# Reading a nanobody interface on a nematode MSP domain

The surface this nanobody covers is a patch of strand edges and neighbouring loops, with small nonpolar residues on one side and polar and charged ones on the other. It belongs to an MSP domain-containing protein from Heligmosomoides polygyrus. All structures and binding effects here are inferred by computation, not observed.

Target sequence: MPFKIEPAEVTLPAAGGQSTHQLQNNTDKKMMFKVKSSNNDEYRVKPVFGFIEPTGNASIEVIRLNGAPCNDRLVVQFAPAPSDATDAKEAFGKVEEPMAMFTINLTAT

Starting nanobody: QVQLQESGGGLVQAGGSLTLSCAVSGLNSNVEGIGWFRQAPGKEREFVAAILRSDGSLYYTDSVKGRFTISRDNAKNTVFLQMNSLKPEDTAVYYCAAWGLVYDSGGKQPIKRKYWGQGTQVTVSS

Backbone model:
Amino acid sequence: MPFKIEPAEVTLPAAGGQSTHQLQNNTDKKMMFKVKSSNNDEYRVKPVFGFIEPTGNASIEVIRLNGAPCNDRLVVQFAPAPSDATDAKEAFGKVEEPMAMFTINLTAT
Amino acid sequence: QVQLQESGGGLVQAGGSLTLSCAVSGLNSNVEGIGWFRQAPGKEREFVAAILRSDGSLYYTDSVKGRFTISRDNAKNTVFLQMNSLKPEDTAVYYCAAWGLVYDSGGKQPIKRKYWGQGTQVTVSS
């Protein structure tokens, strides 16, 4: 598979917690990623943009803030990085269609 | 359209009890939880108690465990918060709330939607 996220789901205490997720680029191209959260009130994600070297990995950290028990999702988008890009957020502003989308399922109980 | 209306707030002495009610109508299939939040003066709104629609599981924030009980009367579409052993720290505006994920066209990028009642004041005197 050209991309993989491990783990692709997590259960955290509704009162708070955190998890780390590896974004794997199994292609021979430099990639960039963008993370969108269904719930910015109870979750923080760091970083929400970045690059992944060919055959490389990037880590994102998911932080759960105190709140109601719920189900949420992060959507991770991947796209080829332009050869001259130095800022993934700026480069994503020019993308019309992402190459792929993956979901991380978040459960807070 | 989801509508939530609280009642039952008031003034009560410390150690006393109070029951809040929430009339619920217009729930859609996206709503996953129903419950109570509260907001004390100068503080952010905080979660108090919830009932999950999937299996009826009950959840409480730590500061109210053992003192508050959330329940539901399905026949009347009413959610209750029984508050016992009240403390001055429980003084707040209490809000009935419902929440769930709403999916855009295409169904790939959901957003958490929260619905709120107007709130009911609970004041606990020492």
């Amino acid at each position: 598979m050209p991309f993989k996220i491990e783990p692709a789901e997590v259960t955290l205490p509704a009162a708070g917690g955190q998890s780390t997720h590896q974004l794997q680029n199994n292609t021979d191209k430099k990639m960039m990623f963008k993370v969108k959260s269904s719930n910015n009130d109870e979750y923080r994600v760091k970083p929400v943009f970045g690059f992944i070297e060919p055959t490389g990995n990037a880590s994102i950290e998911v932080i759960r803030l105190n709140g109601a028990p719920c189900n949420d999702r992060l959507v991770v988008q991947f796209a080829p990085a332009p050869s001259d890009a130095t800022d993934a957020k700026e480069a994503f502003g020019k993308v019309e269609e992402p190459m792929a989308m993956f979901t991380i399922n978040l459960t807070a109980t | 359209q989801v509508q939530l209306q609280e009642s039952g707030g008031g003034l009560v002495q410390a150690g006393g009890s109070l029951t809040l009610s929430c009339a619920v109508s217009g729930l859609n299939s996206n709503v996953e939880g129903i419950g109570w939040f509260r907001q004390a003066p100068g503080k952010e709104r905080e979660f108090v108690a919830a009932i999950l629609r999937s299996d009826g599981s009950l959840y409480y924030t730590d500061s109210v465990k053992g003192r508050f009980t959330i329940s539901r009367d399905n026949a009347k579409n009413t959610v209750f918060l029984q508050m016992n052993s009240l403390k001055p720290e429980d003084t707040a505006v209490y809000y009935c709330a419902a929440w769930g994920l709403v999916y855009d066209s295409g169904g790939k990028q959901p957003i958490k939607r929260k619905y709120w009642g107007q709130g009911t004041q609970v004041t606990v005197s020492s």

Numbering runs sequentially along each chain, not by an antibody scheme. The binder's CDR2 and framework cover the target loop around Pro69, CDR1 meets target Asn71, and CDR3 stretches across target Asp72, Arg73 and Ser38. Each variant is built on the running best and compared with it. Mutations always belong to the binder.

## Around the target's Pro69 and Asn71

Problem: What do Tyr59→Met in CDR2 and Leu101→Met in CDR3 do to the starting design?

Solution: The variant scores far below it. Tyr59 lies against target Pro69 and Thr109, and Leu101 against target Asn71 and Asp72. With the methionines, no reliable complex is predicted. Flexible chains may replace a flat ring and a branched side chain poorly.

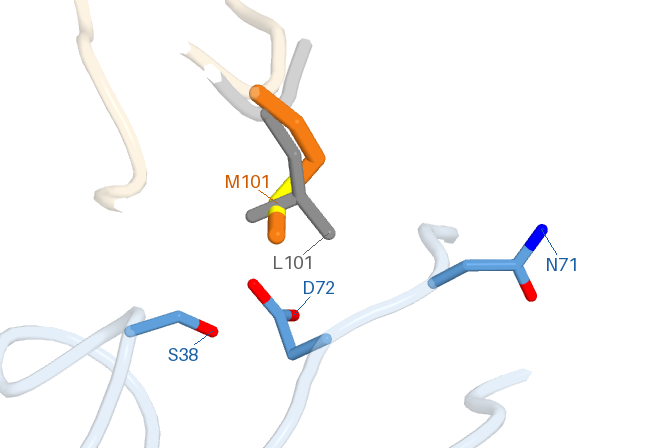
Leu101→Met near target Ser38, Asn71 and Asp72, with the old side chain gray, the new one orange and target residues blue. In every panel, a dashed line is a polar contact in that particular model; only those that persist from model to model count as bonds in the text.

Problem: How does a variant with Glu32→His, Ala50→Lys and Trp99→Phe fare?

Solution: It underperforms badly in silico and has no dependable placement. Glu32 hydrogen-bonds to target Asn71, including its backbone, and Trp99 to the backbone of target Pro69. Phenylalanine lacks tryptophan's donor, and lysine may crowd the spot where little Ala50 meets that proline.

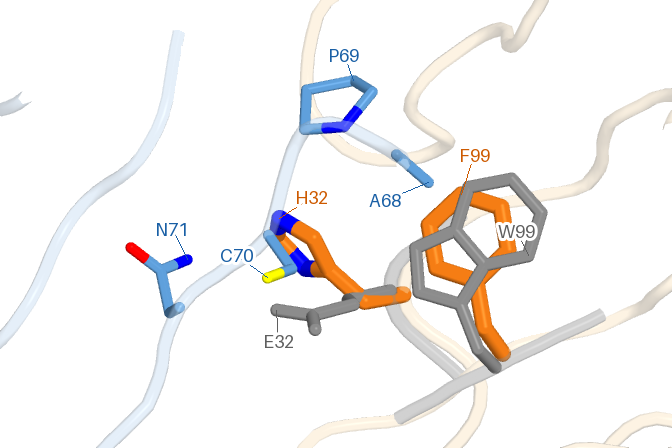
Glu32→His and Trp99→Phe overlaid on the earlier pose, with target Ala68, Pro69, Cys70 and Asn71.

Problem: What follows from Glu32→Tyr, Lys108→Arg and Pro110→Thr?

Solution: A much weaker binder is expected, with an uncertain pose. Tyrosine cannot copy Glu32's carboxylate beside target Asn71, and threonine removes the proline ring resting on target Ser38 and Arg73. Lys108 only grazes target Val75 and Met101.

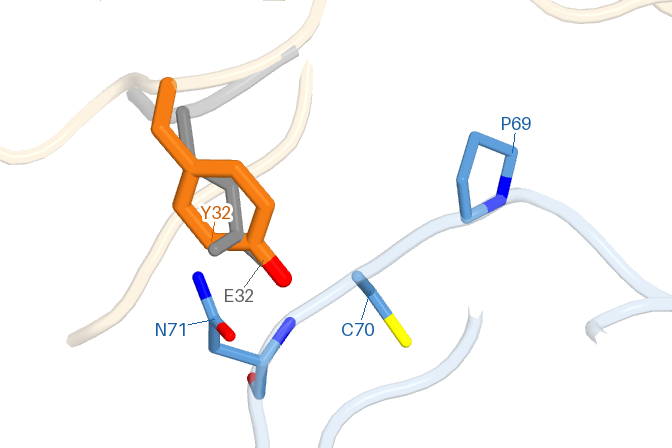
Glu32→Tyr overlaid on the earlier pose, with target Pro69, Cys70 and Asn71.

## CDR3 and its neighbours along the target's strands

Problem: What is the effect of Lys108→Tyr with Gln109→Glu?

Solution: The pair is predicted to be strongly deleterious. Gln109 leans on target Lys36 and Val75, so glutamate might seem a good partner for the lysine, yet no credible complex emerges. The old contacts do not explain the loss.

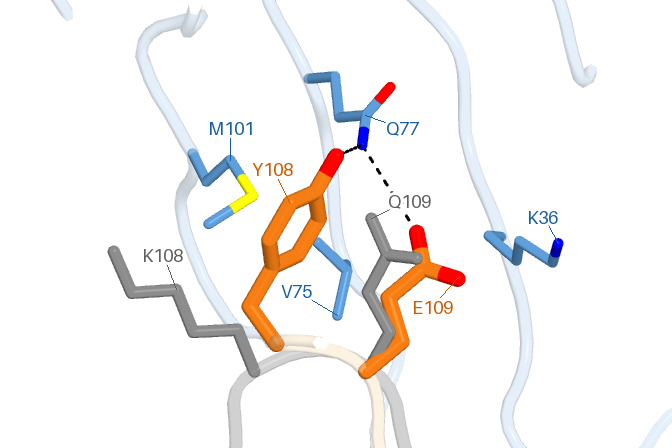
Gln109→Glu and Lys108→Tyr with target Lys36, Val75, Gln77 and Met101.

Problem: And if Lys108→Tyr is paired with Leu101→Asn?

Solution: This variant is far inferior by the score and cannot be placed reliably. Asparagine puts a polar amide where leucine covers target Asn71 and Asp72. Lost nonpolar packing is plausible, though Tyr108 is also shared with the previous variant.

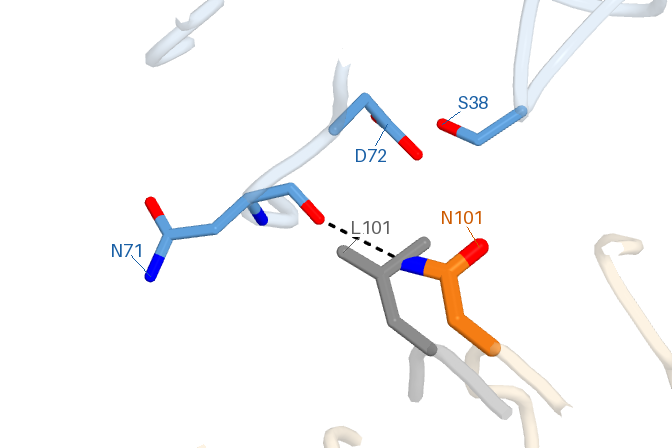
Leu101→Asn with target Ser38, Asn71 and Asp72.

Problem: What happens with Tyr59→His and Pro110→Val?

Solution: The variant falls far below the running best, its predicted pose in doubt. Histidine offers target Pro69 and Thr109 a smaller, more polar ring. Valine frees the backbone that proline constrains beside target Ser38 and Arg73. Either could matter.

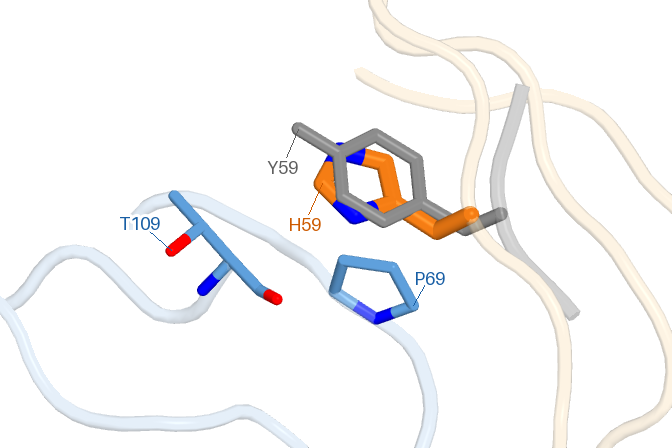
Tyr59→His with target Pro69 and Thr109.

Problem: How do Lys108→Arg and Pro110→Tyr fare together?

Solution: They outperform the starting design in silico and become the running best. Tyr110 gives up proline's contact with target Ser38 but rests against Arg73, and an aromatic ring is a good partner for arginine. Arg108 holds no lasting contact, and binder Gln109 loses target Val75. Tyrosine is the likelier source of the gain, though it is not isolated.

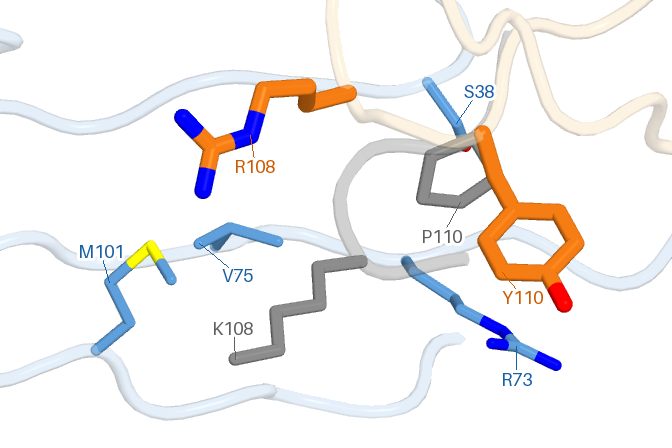
Pro110→Tyr and Lys108→Arg with target Ser38, Arg73, Val75 and Met101.

Problem: What do Ala50→Lys, Leu101→Ile and Tyr110→Phe do to this new running best?

Solution: They are predicted to be highly deleterious, leaving the docking unresolved. Lysine again brings bulk and charge toward target Pro69, isoleucine moves the branch point beside target Asn71 and Asp72, and phenylalanine drops the hydroxyl near target Arg73.

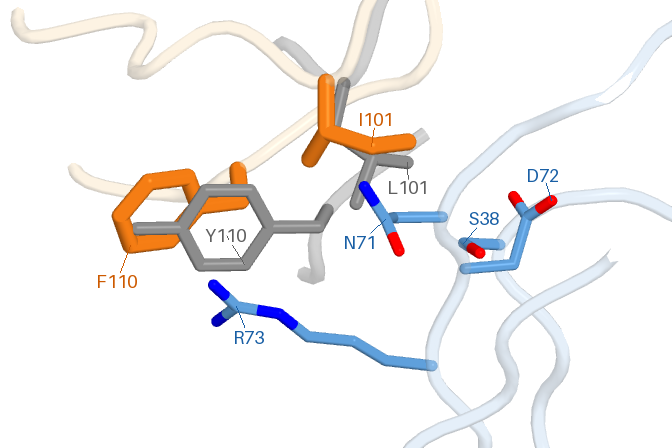
Tyr110→Phe and Leu101→Ile overlaid on the earlier pose, with target Ser38, Asn71, Asp72 and Arg73.

Problem: What comes of Glu32→Asn with Tyr110→Leu?

Solution: The variant scores far lower and yields no trustworthy complex. Asparagine is shorter than glutamate and uncharged, so it may miss the hydrogen bonds to target Asn71. Leucine has no aromatic face to offer target Arg73.

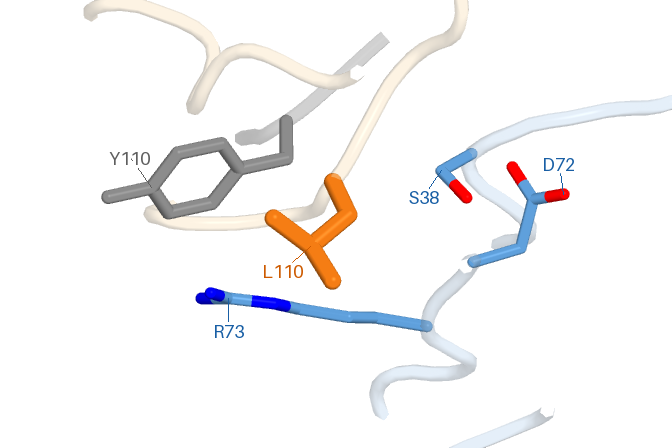
Tyr110→Leu overlaid on the earlier pose, with target Ser38, Asp72 and Arg73.

Problem: What about Leu58→Thr, Gln109→Glu and Ile111→Val?

Solution: Binding is expected to be much weaker, and the pose is unsettled. Leu58 has no persistent contact, while Gln109 and Ile111 only brush target Lys36 and Ser38, respectively. Such light contacts do not explain the drop, although Glu109 has now appeared in two losing variants.

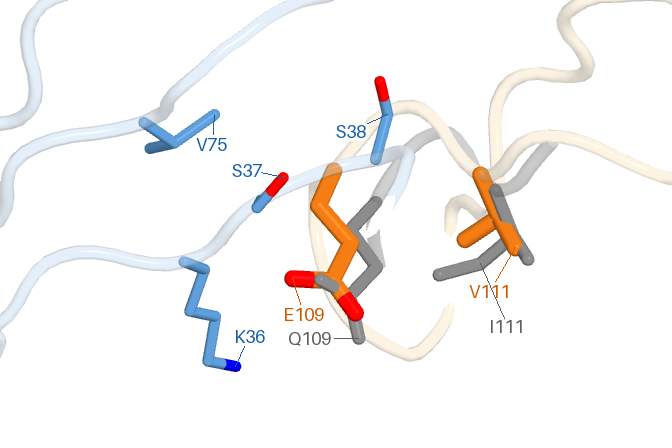
Gln109→Glu and Ile111→Val with target Lys36, Ser37, Ser38 and Val75.

Problem: How does Leu101→His with Gly107→Gln compare?

Solution: It is far inferior by the score, with no convincing docking. Histidine sets a polar ring where leucine meets target Asn71 and Asp72. Gly107 only skims target Lys36, but replacing a glycine may restrict how CDR3 bends.

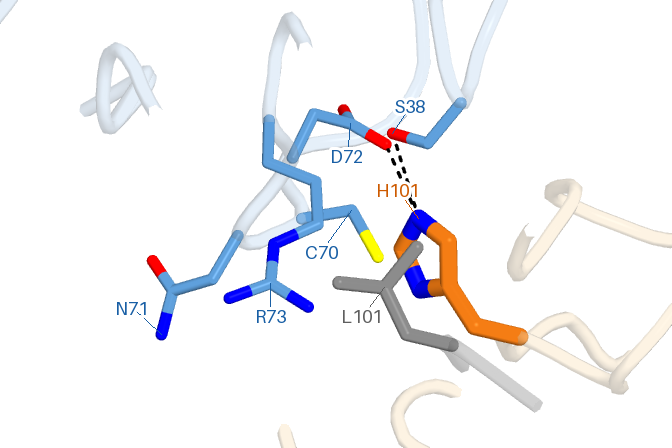
Leu101→His with target Ser38, Cys70, Asn71, Asp72 and Arg73.

## From the target's Asn71 to its acidic loop

Problem: What is the result of Glu32→Asn with Leu52→Ile?

Solution: The variant underperforms by a wide margin in silico, and its placement is unreliable. Asparagine again shortens the reach toward target Asn71, while isoleucine branches nearer the backbone than leucine and may fit target Pro69 less well.

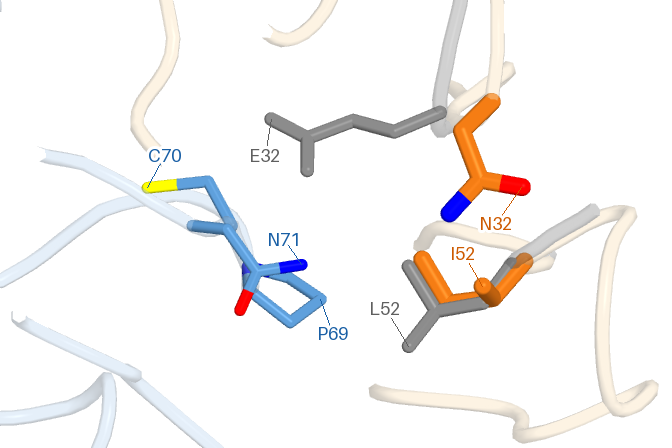
Glu32→Asn and Leu52→Ile overlaid on the earlier pose, with target Pro69, Cys70 and Asn71.

Problem: What do Glu32→Gly and Lys114→Arg bring?

Solution: They score far below the running best, with no well-defined complex. Glycine removes the side chain that bonds to target Asn71. Lys114 forms salt bridges with target Asp41 and Glu42, and arginine keeps the charge, so the glycine is the more obvious suspect.

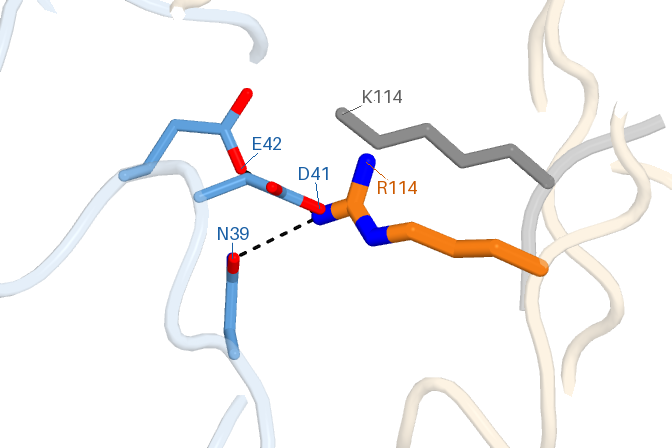
Lys114→Arg with target Asn39, Asp41 and Glu42.

Problem: How do Glu32→Gln, Leu101→Lys and Ile111→Tyr perform?

Solution: A far weaker binder is expected, again of uncertain pose. Glutamine keeps glutamate's length near target Asn71 but loses its charge. Lysine could pair with target Asp72, yet also approaches the positive Arg73. Tyrosine adds bulk near target Ser38.

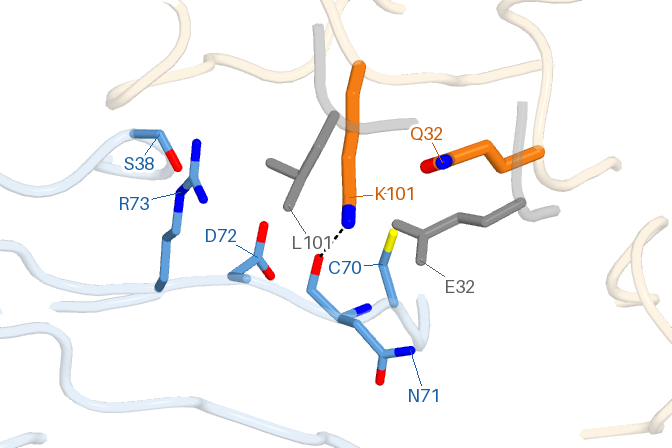
Leu101→Lys and Glu32→Gln with target Ser38, Cys70, Asn71, Asp72 and Arg73.

Problem: What follows from Asn30→Ser, Gly106→Ser and Lys112→Gln?

Solution: The set is predicted to be beneficial and is carried forward. Gln112 keeps lysine's hydrogen bonds to the backbones of target Ser38 and Asn71, and its contact with Asn39. It loses contact with target Cys70 and trades the salt bridge to Asp72 for a hydrogen bond. A neutral amide may be cheaper to bury here. Neither serine steadily touches the target, but both could affect loop shape.

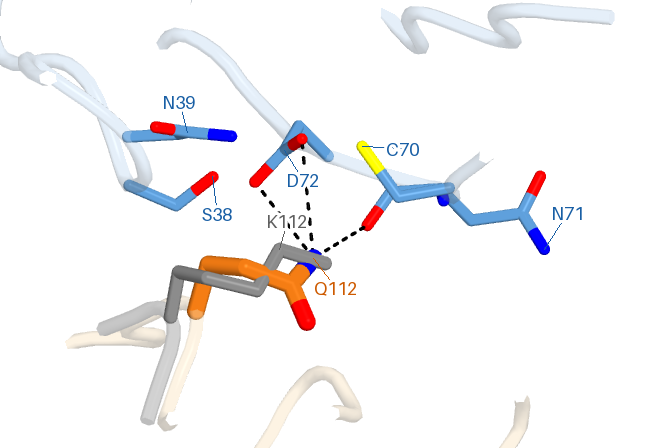
Lys112→Gln with target Ser38, Asn39, Cys70, Asn71 and Asp72.

## Around the target's Ser38, Arg73 and Pro69

Problem: What do Ser105→Thr and Ile111→Val change?

Solution: The pair is predicted to be about neutral and is not kept. Position 105 stays clear of the target, and valine brushes target Ser38 as isoleucine does. This suggests that Val111 was not the main trouble in its earlier variant.

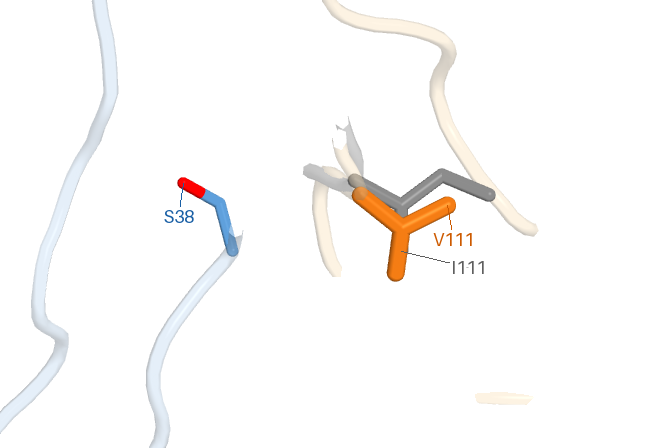
Ile111→Val with target Ser38.

Problem: How does Leu101→Tyr with Tyr110→Phe fare?

Solution: It is far inferior by the score and lacks a reliable pose. Leu101 now lies against target Asp72 and Arg73, the arginine that Tyr110 also touches. A larger ring at 101 may crowd this corner, while phenylalanine removes a possible hydrogen-bonding group.

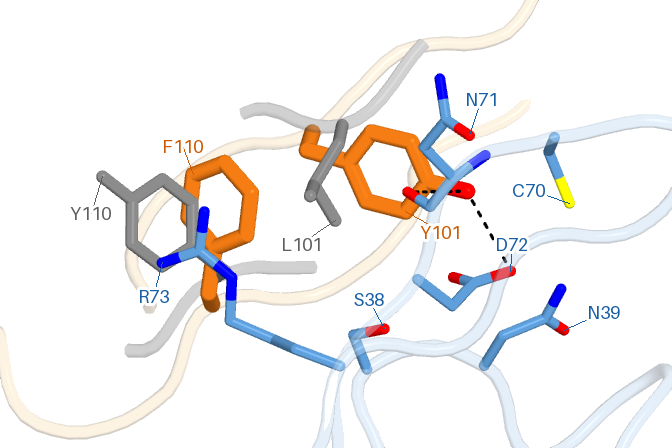
Leu101→Tyr and Tyr110→Phe with target Ser38, Asn39, Cys70, Asn71, Asp72 and Arg73.

Problem: And Tyr110→Phe with Leu52→Ser?

Solution: This variant scores far below the running best, and its pose shifts. Phe110 still lies against target Arg73, but Ser52 loses leucine's contact with target Pro69. Serine is probably too small and polar to cover the proline, though the missing hydroxyl at 110 may contribute.

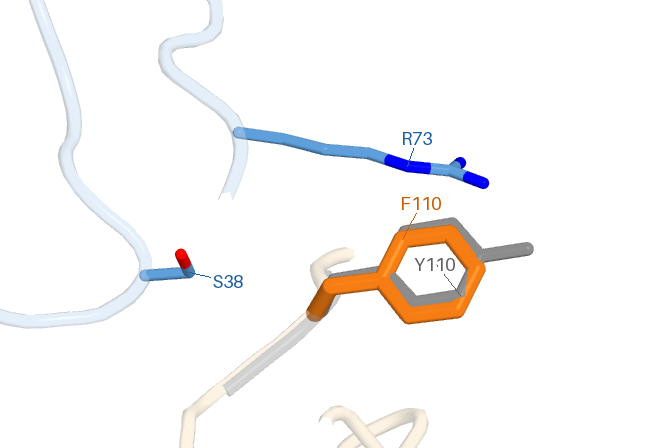
Tyr110→Phe with target Ser38 and Arg73.

Problem: What is the effect of Leu52→Met with Ser105→Thr?

Solution: The variant is superior by the score and becomes the running best. Met52 keeps the contact with target Pro69, and its flexible nonpolar chain may follow the ring more closely. Thr105 makes no steady contact and was part of a neutral pair earlier, which points toward methionine without proving it.

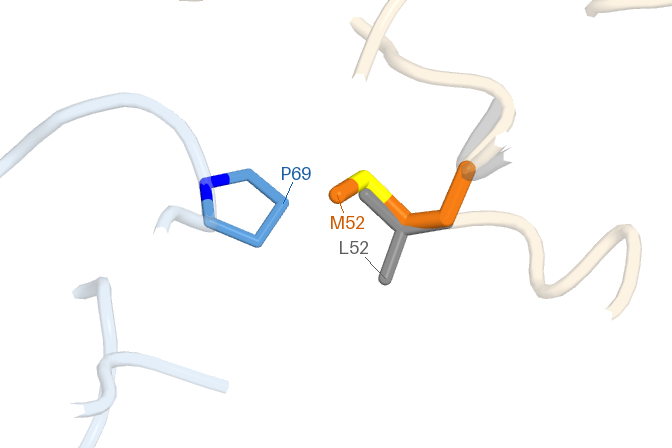
Leu52→Met with target Pro69.

## What this surface asks of a binder

That last variant is the overall best, scoring far above the start with a confidently predicted interface. It carries Asn30→Ser, Leu52→Met, Ser105→Thr, Gly106→Ser, Lys108→Arg, Pro110→Tyr and Lys112→Gln.

Final nanobody: QVQLQESGGGLVQAGGSLTLSCAVSGLNSSVEGIGWFRQAPGKEREFVAAIMRSDGSLYYTDSVKGRFTISRDNAKNTVFLQMNSLKPEDTAVYYCAAWGLVYDTSGRQYIQRKYWGQGTQVTVSS

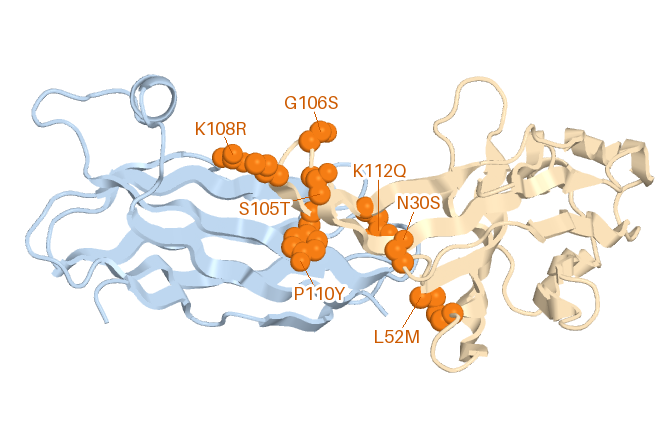
The final complex, with the target pale blue, the binder pale orange and side chains that differ from the start as orange spheres.

The predictions favor a nonpolar, largely aromatic cradle for target Ala68 and Pro69. It is built from binder Phe37, Phe47, a small Ala50, Met52, Tyr59 and Trp99, which also hydrogen-bonds to the proline's backbone.

Along the strand, they favor Glu32 bonding to target Asn71, Leu101 against target Asp72 and Arg73, and Tyr110, which both contacts and hydrogen-bonds to Arg73 in the final model. A neutral Gln112 links target Ser38, Asn71 and Asp72, and a positive Lys114 pairs with target Glu42.

Every variant that replaces Glu32, Tyr59 or Leu101 scores far lower, as does each with Lys50, Ser52, Ile52, Tyr108, Glu109, or Phe or Leu in place of Tyr110. All came with other mutations, so these are cautions rather than isolated effects. The predictions chiefly advise against bulk or charge beside target Pro69, and against giving up the glutamate at 32 or the leucine at 101.